Interviewer: What is the target?

Designer: A phosphotransferase from Desulfovibrionaceae, possibly just one domain of it. The site is mostly helical, with a short glycine-cysteine loop and several charged side chains.

Interviewer: The binder is an antibody Fv, with residues numbered sequentially along each chain.

The target reads: MNELEKKLAELNKRYAADLGGRVGSLEEFLAAYASKGCEDSLEKLYKGAHALAGSARTFGLPDVSVVAKELELAARDKKDAKYLYEKLMLLKNLITS

The starting heavy and light chains read: VH: QVQLQQPGTDLVKPGASVKLSCKASGYTITKYAMHWVKQRPGQGLEWIGNIYAKYDSINQNEKFKNKATLTVDKSSSTAYMHLSSLTSEDSAVYYCAIDGESLDYWGQGTTLTVSS VL: DIVMTQSQKFMSTSVGDRVSVTCKASQNIRSNVAWYQQKPGQSPKALIYSASTRHSGVPDRFTGSGSGTDFTLTISDVQSEDLTEYFCEQYYSLPLTFGGGTKLEIK

Backbone model:
């Protein structure tokens, strides 16, 4: 393994370790939107899901990237809270298995 | 400038109904969910429910499902809470509020007195 | 329903002191906690959201901390206008629920 490949593997490991916190932040934004109706929280959910979809593809987690993209589009399209929670639960299941 | 205007007091008899109003100004009433909160003297705050007129969405605390009905009249920019079958337990200050991560505006509250 | 418990109904403090108001959630609510100040005869005023983020215009002597189930509102350099009542609130799950309140009094 050359030095570049070693650095990339280390970055992937750190990214995977941070996934719980990143998905947890999405849960916090969704819960705030669903409970208080705050548009800023929906915007944060959208932006956070967008960032997760992109980075998960880059770091070799395509299943996470696909579900994050579905959540992003659902937030953009302002789907109801039940639909948004279904997508979030799929993300949580992916990162805990 | 965002304002939520509520009548200061209302006096009603047991068994009657009342419709409390919350007039919104300084923003479009459909932009934020309108929350209703009950506060009895010397007691904490109780969330009654909210109405998000943009999505035609109502969420209500189960404790109040047979007591309170939430509506919005978009043309008058006024939210309403209808309280039915009033008892002394309904005597409280009732607030309307739009609160969240970037905005926090509360009406001054309506003091409802249900006198026997 | 998620129960928010403020175990101290009253706390004594002095102007210039540091005081901490605590709030416990009956389950993990992550950081979905807000703090409110309420003066007698007035509506609540939001201080903190997301456990630690101050609302605009709130003095930096008000600090929120905690995650999960244990949350704290700390007031440094207490001012006379701070001697009033404080409520926590969870917004992780409906129904929204509030703590019972903590009233700060002069020592």
């Amino acid at each position: 393994m050359n030095e570049l490949e070693k650095k990339l593997a280390e970055l992937n490991k750190r990214y995977a370790a941070d996934l719980g916190g990143r998905v947890g932040s999405l849960e916090e934004f969704l819960a705030a939107y669903a409970s208080k109706g705050c548009e800023d929280s929906l915007e944060k959910l959208y932006k956070g899901a967008h960032a997760l979809a992109g980075s998960a593809r880059t770091f070799g987690l395509p299943d996470v990237s696909v579900v994050a993209k579905e959540l992003e589009l659902a937030a953009r399209d302002k789907k109801d809270a039940k639909y948004l929670y279904e997508k979030l639960m799929l993300l949580k299941n992916l990162i805990t298995s | 400038q965002v304002q939520l205007q509520q009548p200061g007091t209302d006096l009603v008899k047991p068994g009657a109904s009342v419709k409390l109003s919350c007039k919104a100004s300084g923003y479009t009433i459909t932009k934020y969910a309108m929350h209703w909160v009950k506060q009895r003297p010397g007691q904490g705050l109780e969330w009654i429910g909210n109405i998000y007129a943009k999505y035609d969405s109502i969420n209500q605390n189960e404790k109040f499902k047979n007591k309170a009905t939430l509506t919005v009249d978009k043309s008058s920019s006024t939210a309403y809470m209808h309280l039915s079958s009033l008892t002394s337990e309904d005597s409280a200050v009732y607030y309307c509020a739009i609160d969240g991560e970037s905005l926090d505006y509360w009406g001054q509250g309506t003091t409802l007195t249900v006198s026997s | 329903d998620i129960v928010m418990t403020q175990s101290q109904k009253f706390m004594s403090t002095s102007v210039g002191d540091r005081v901490s108001v605590t709030c416990k959630a009956s389950q993990n609510i992550r950081s979905n906690v807000a703090w409110y100040q309420q003066k007698p005869g007035q509506s609540p005023k939001a201080l903190i959201y997301s456990a630690s983020t101050r609302h605009s215009g709130v003095p930096d002597r008000f600090t929120g901390s905690g995650s999960g189930t244990d949350f704290t509102l700390t007031i440094s350099d207490v001012q006379s206008e701070d001697l009033t009542e404080y409520f926590c609130e969870q917004y992780y799950s409906l129904p929204l629920t509030f703590g019972g309140g903590t009233k700060l009094e002069i020592k």

What kind of evidence is there?

Designer: Every structure and every shift in binding is computed, with nothing measured at the bench. Each candidate is compared with the parent, the best design so far.

Interviewer: The first candidate combines heavy Tyr32His, heavy Tyr52Lys and light Ala34Tyr. Heavy Tyr32 has no steady contact, heavy Tyr52 hydrogen-bonds to target Glu39 and the Gly37 backbone, and light Ala34 grazes target Lys36. Is it worse at binding?

Designer: No, it's predicted to be far better, and becomes the parent. Light Tyr34 packs against Lys36, plausibly filling space that alanine leaves empty. Heavy His32 and Lys52 only brush the target around Glu39, and heavy Lys54 loses its salt bridge there. With three changes together, none can take the credit.

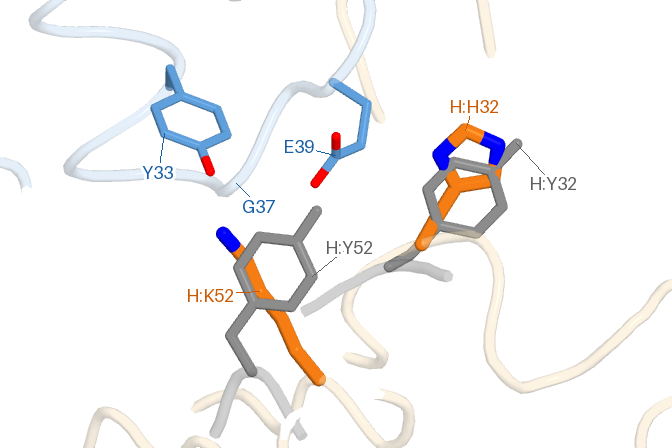
Heavy Tyr52Lys and Tyr32His near target Tyr33, Gly37 and Glu39, with old side chains gray, new ones orange and target residues blue. The close-ups each come from a single predicted structure, whose polar contacts are dashed; a bond that most other predictions lack is treated as absent in the text.

Interviewer: In CDR-L1, light Ser31 makes a backbone hydrogen bond to target Glu28. Predict the consequence of Ser31Arg.

Designer: Probably stronger engagement, and this is the new parent. The arginine lies against Glu28 and forms a salt bridge, so complementary charge may help in this setting.

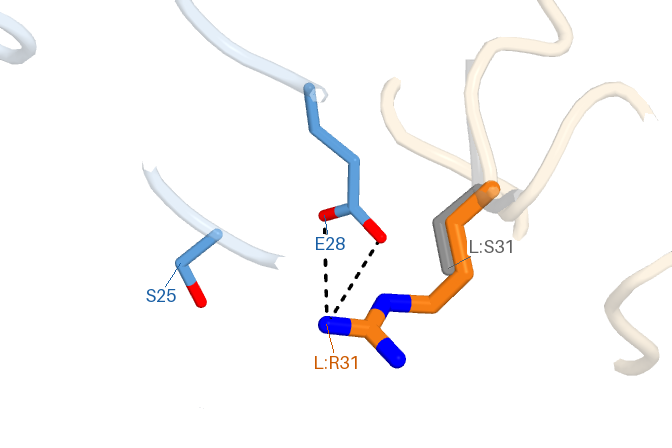
Light Ser31Arg with target Ser25 and Glu28.

Interviewer: Heavy Lys52, in CDR-H2, now rests against target Gly37. Would the reversal, Lys52Tyr, outcompete the parent?

Designer: No, it would plausibly lose by a wide margin, so lysine stays. No reliable binding arrangement emerges. The flexible lysine may fit beside the target loop better than a rigid ring, at least with its present neighbours, since the starting design accommodates tyrosine.

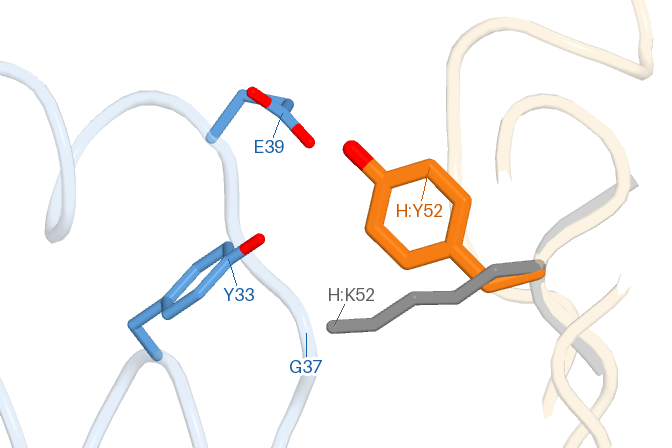
Heavy Lys52Tyr, overlaid on the parent's pose, with target Tyr33, Gly37 and Glu39.

Interviewer: Light Arg31 has its packing and salt bridge with target Glu28. Does Arg31Asn hold on more tightly?

Designer: Seemingly not; the predicted grip stays similar, and arginine remains. Asparagine packs against Glu28 and hydrogen-bonds to it, suggesting that a neutral polar contact can stand in for the charge pair.

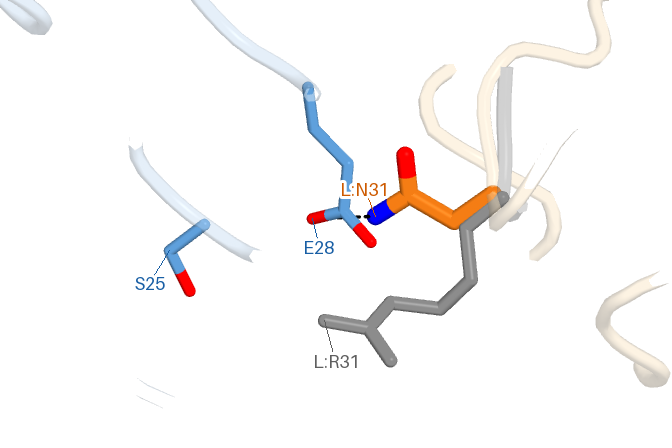
Light Arg31Asn with target Ser25 and Glu28.

Interviewer: Next door, light Asn32 sits against target Glu28 and hydrogen-bonds to its backbone. Is Asn32Pro worse at binding?

Designer: Yes, far worse in the prediction, so it is dropped. Proline still touches Glu28, but the hydrogen bond goes, as does light Tyr92's contact with target Ala31. Proline cannot donate a hydrogen bond and constrains the loop, and either could explain the loss.

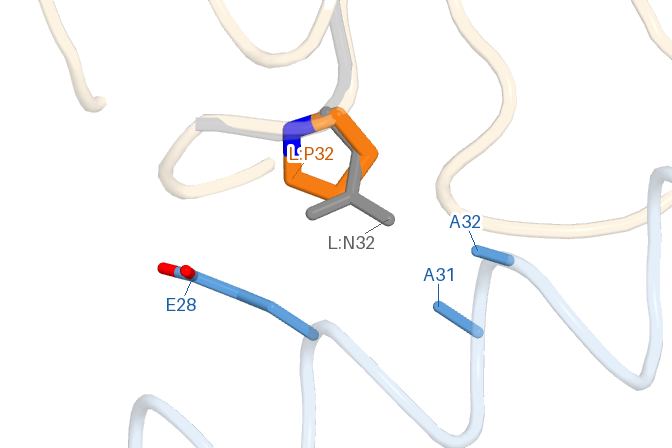
Light Asn32Pro with target Glu28, Ala31 and Ala32.

Interviewer: Heavy Asp99, in CDR-H3, forms a salt bridge with target Lys36. What do you predict for Asp99Thr?

Designer: Probably stronger engagement, and it takes over as parent. Threonine both hydrogen-bonds to Lys36 and packs against it, though light Leu96 loses its packing with target Ser35. Light Glu89 already pairs with that lysine. My inference is that a second acid adds little and is costly to bury, while threonine suits both the lysine's polar tip and its hydrocarbon stem.

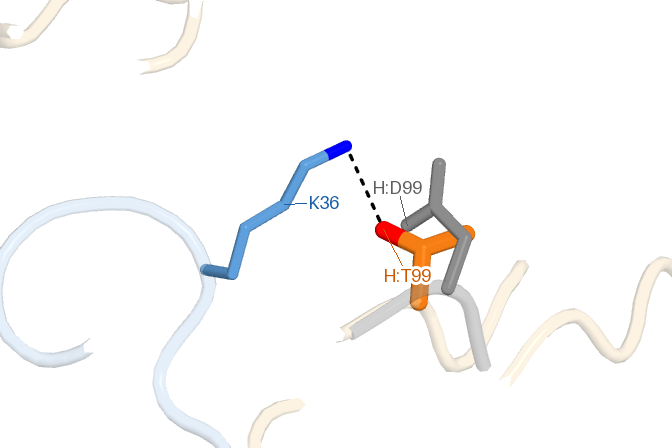
Heavy Asp99Thr with target Lys36.

Interviewer: In this parent, light Arg31 packs against target Glu28 without the salt bridge. Would Arg31Ser outcompete it?

Designer: Plausibly not; they look evenly matched, and arginine is kept. Serine hardly reaches Glu28, and heavy Lys52 and Glu101 each lose a contact. Arginine's earlier advantage doesn't show here, perhaps because the salt bridge is already gone.

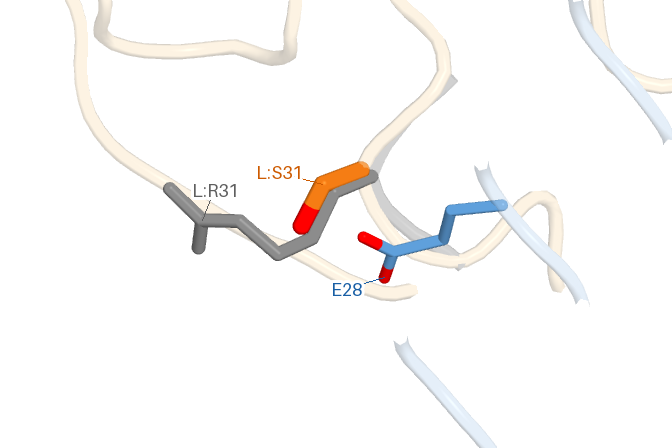
Light Arg31Ser with target Glu28.

Interviewer: Light Arg31Lys keeps a positive charge in the side chain lying against target Glu28. Does it hold on more tightly?

Designer: Seemingly not; the modelled grip is comparable, so the parent stands. Lysine makes the same packing contact, while heavy Glu101 loses its hydrogen bond to target Ser41. Arginine's particular head group appears unnecessary.

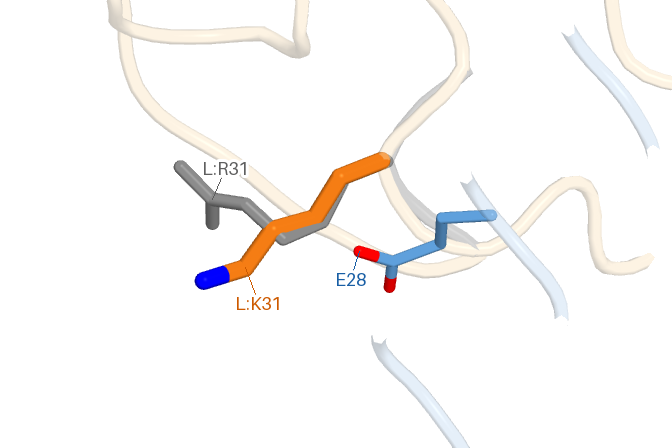
Light Arg31Lys with target Glu28.

Interviewer: Light Arg31Leu puts a hydrophobic side chain at that same Glu28 contact. Is it worse at binding?

Designer: No, they're predicted to be comparable, and arginine stays. Leucine also leans on Glu28. In this parent, the position seems to care little about charge or size.

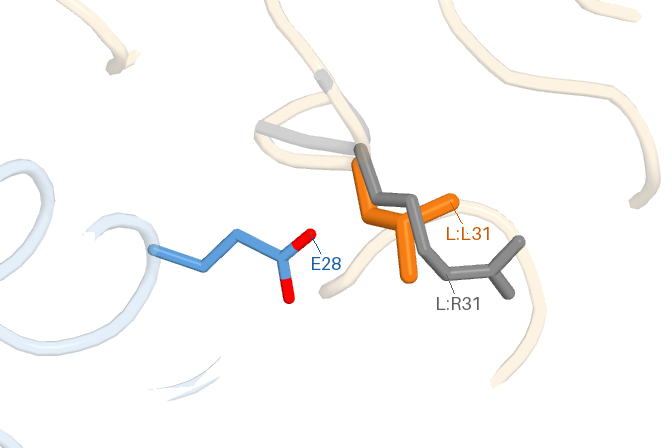
Light Arg31Leu with target Glu28.

Interviewer: Light Tyr49, a framework residue, just grazes target Lys44. Predict the effect of Tyr49His.

Designer: Probably no change in engagement, and it isn't carried forward. Histidine is equally marginal, so either ring likely contributes little. Elsewhere, heavy Thr99 loses its packing with target Lys36 and light Arg30 its salt bridge with target Glu27, at no evident cost.

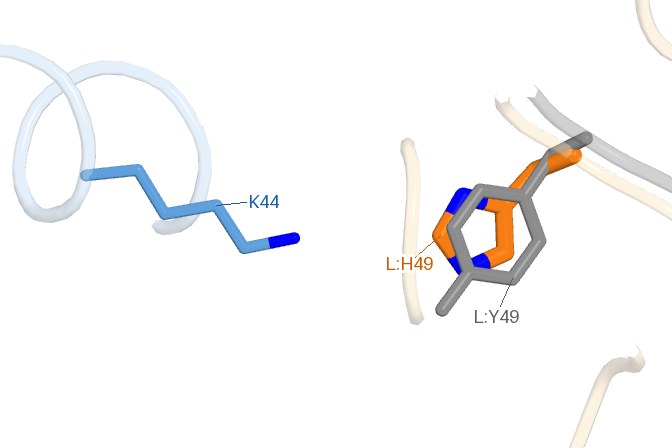
Light Tyr49His with target Lys44.

Interviewer: Now take heavy Ala33Ser with light Leu94Ile and Leu96Lys. Heavy Ala33 packs against target Gly37, and their backbones share a hydrogen bond. Light Leu94 rests on target Ser35, and light Leu96 skims Ser35 and Lys36. Would this candidate outcompete the parent?

Designer: No, it's expected to lose badly, and all three are discarded. The prediction finds no convincing placement, so there are no new contacts to read. A lysine near target Lys36 could bring repulsion, but the other two changes may be responsible too.

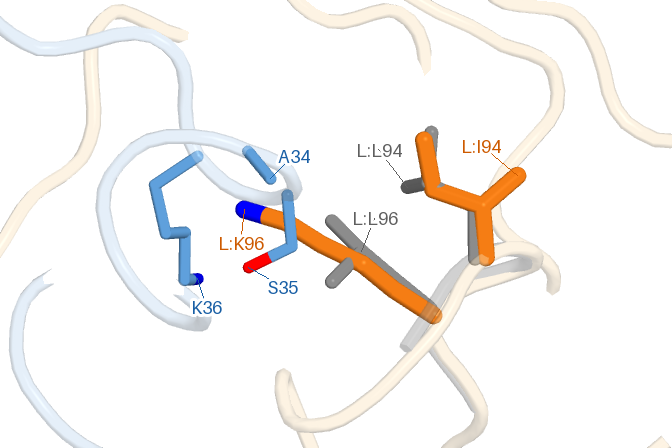
Light Leu94Ile and Leu96Lys, overlaid on the parent's pose, with target Ala34, Ser35 and Lys36.

Interviewer: Heavy Lys31, in CDR-H1, has only slight contact with target Glu39. Does Lys31Ser hold on more tightly?

Designer: Seemingly not; the computed grip is about the same, and lysine is retained. Serine brushes target Gly37 and Glu39, while heavy Lys52 stops packing against Gly37. The lysine is probably too peripheral for its charge to matter.

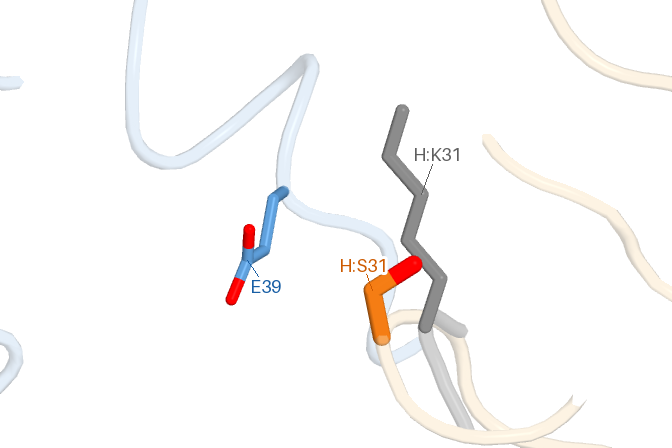
Heavy Lys31Ser with target Glu39.

Interviewer: Back to light Asn32, with its packing and hydrogen bond to the backbone of target Glu28. Is Asn32Arg worse at binding?

Designer: Yes, it's predicted to be much worse, so asparagine stays. Arginine gains a salt bridge with Glu28 and packs against target Ala31, but gives up the backbone bond. Heavy Asn50 and Glu101 lose their hydrogen bonds to target Ser35 and Ser41, and light Arg30 comes near the like charge of target Lys92. The long side chain may shift the whole fit. Both replacements here lose the backbone bond, which suggests it matters.

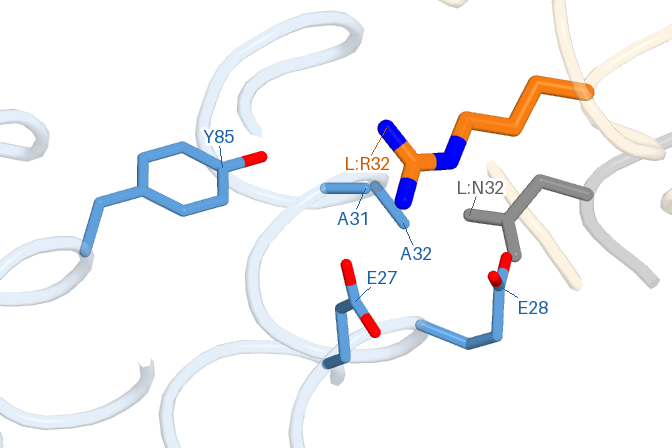
Light Asn32Arg with target Glu27, Glu28, Ala31, Ala32 and Tyr85.

Interviewer: What do you predict for heavy Lys31Asn, again replacing that faint contact with target Glu39?

Designer: Probably no change in engagement, and the parent stands. Like serine, asparagine only skims target Gly37 and Glu39, and heavy Lys52 again comes off Gly37. That fits a tolerant edge position.

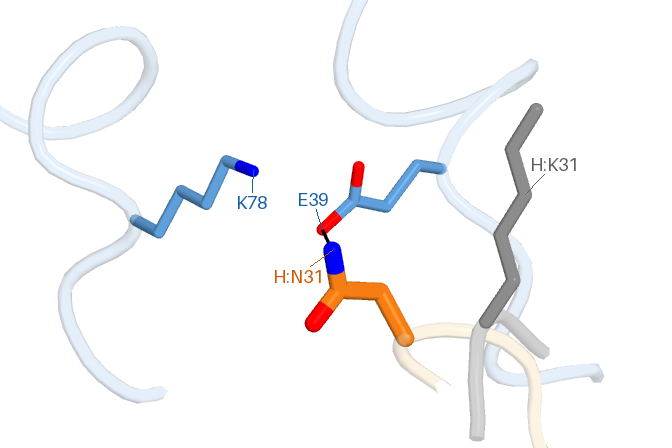
Heavy Lys31Asn with target Glu39 and Lys78.

Interviewer: Heavy Gly100, in CDR-H3, lightly touches target Lys36, Cys38 and Asp40. Would Gly100Glu outcompete the parent?

Designer: Plausibly not; they look evenly matched, so glycine remains. Glutamate packs against Cys38 and Glu39 and hydrogen-bonds to the Glu39 and Asp40 backbones, while heavy Lys52 gains a salt bridge with Glu39. But the new acid sits near Asp40's negative charge, and heavy His32 and Ala33 lose their hydrogen bonds to the target backbone. Gains and losses seem to cancel.

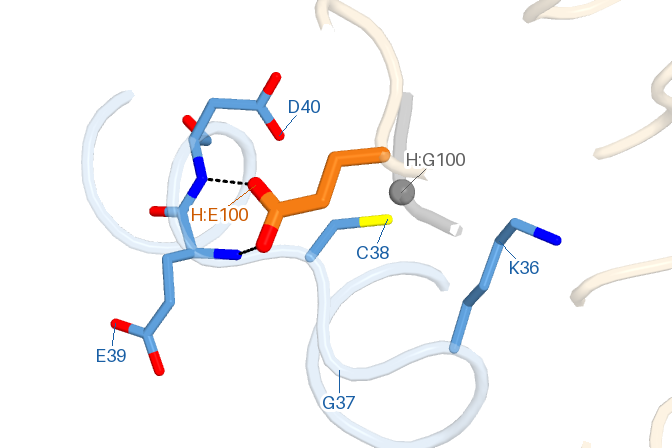
Heavy Gly100Glu with target Lys36, Gly37, Cys38, Glu39 and Asp40.

Interviewer: Which design comes out best overall?

Designer: The one carrying heavy Tyr32His, Tyr52Lys and Asp99Thr with light Ser31Arg and Ala34Tyr. It is predicted to bind far better than the start, with a confidently modelled interface.

Its chains read: VH: QVQLQQPGTDLVKPGASVKLSCKASGYTITKHAMHWVKQRPGQGLEWIGNIKAKYDSINQNEKFKNKATLTVDKSSSTAYMHLSSLTSEDSAVYYCAITGESLDYWGQGTTLTVSS VL: DIVMTQSQKFMSTSVGDRVSVTCKASQNIRRNVYWYQQKPGQSPKALIYSASTRHSGVPDRFTGSGSGTDFTLTISDVQSEDLTEYFCEQYYSLPLTFGGGTKLEIK

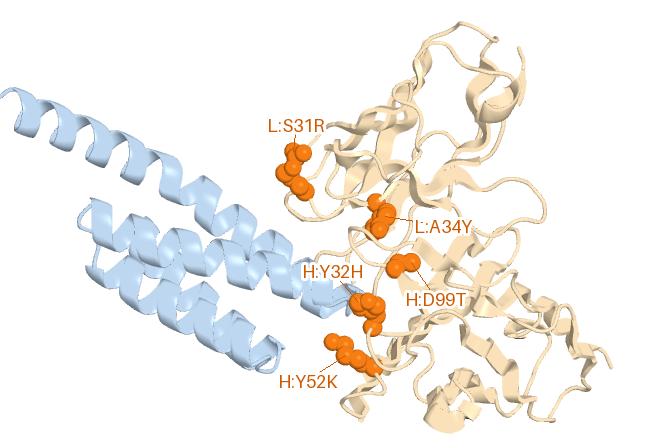
The whole final complex, with the target pale blue, the binder pale orange and side chains that differ from the start as orange spheres.

Interviewer: What does this target want from a binder?

Designer: The predictions favor enclosing target Lys36 with one acid, light Glu89, and otherwise with neutral partners: light Tyr34, Tyr36 and Tyr91, and heavy His35 and Thr99. Along target Ser35 to Glu39, they favor backbone hydrogen bonds from heavy His32, Ala33 and Asn50, with flexible lysine at heavy 52.

At target Glu27 and Glu28, the favored design has light Arg30 for charge pairing, light Tyr92 for packing, and compact light Asn32 reaching the backbone. Heavy Glu101 and Ser102 supply polar partners for target Asp40, Ser41 and Lys44. Position 31 on either chain and light 49 tolerate the replacements tried.

The predictions argue against proline or arginine at light 32, restoring tyrosine at heavy 52 or aspartate at heavy 99, and combining heavy Ala33Ser with light Leu94Ile and Leu96Lys. An extra salt bridge brings no predicted gain here when it comes at the expense of hydrogen bonds to the target's backbone.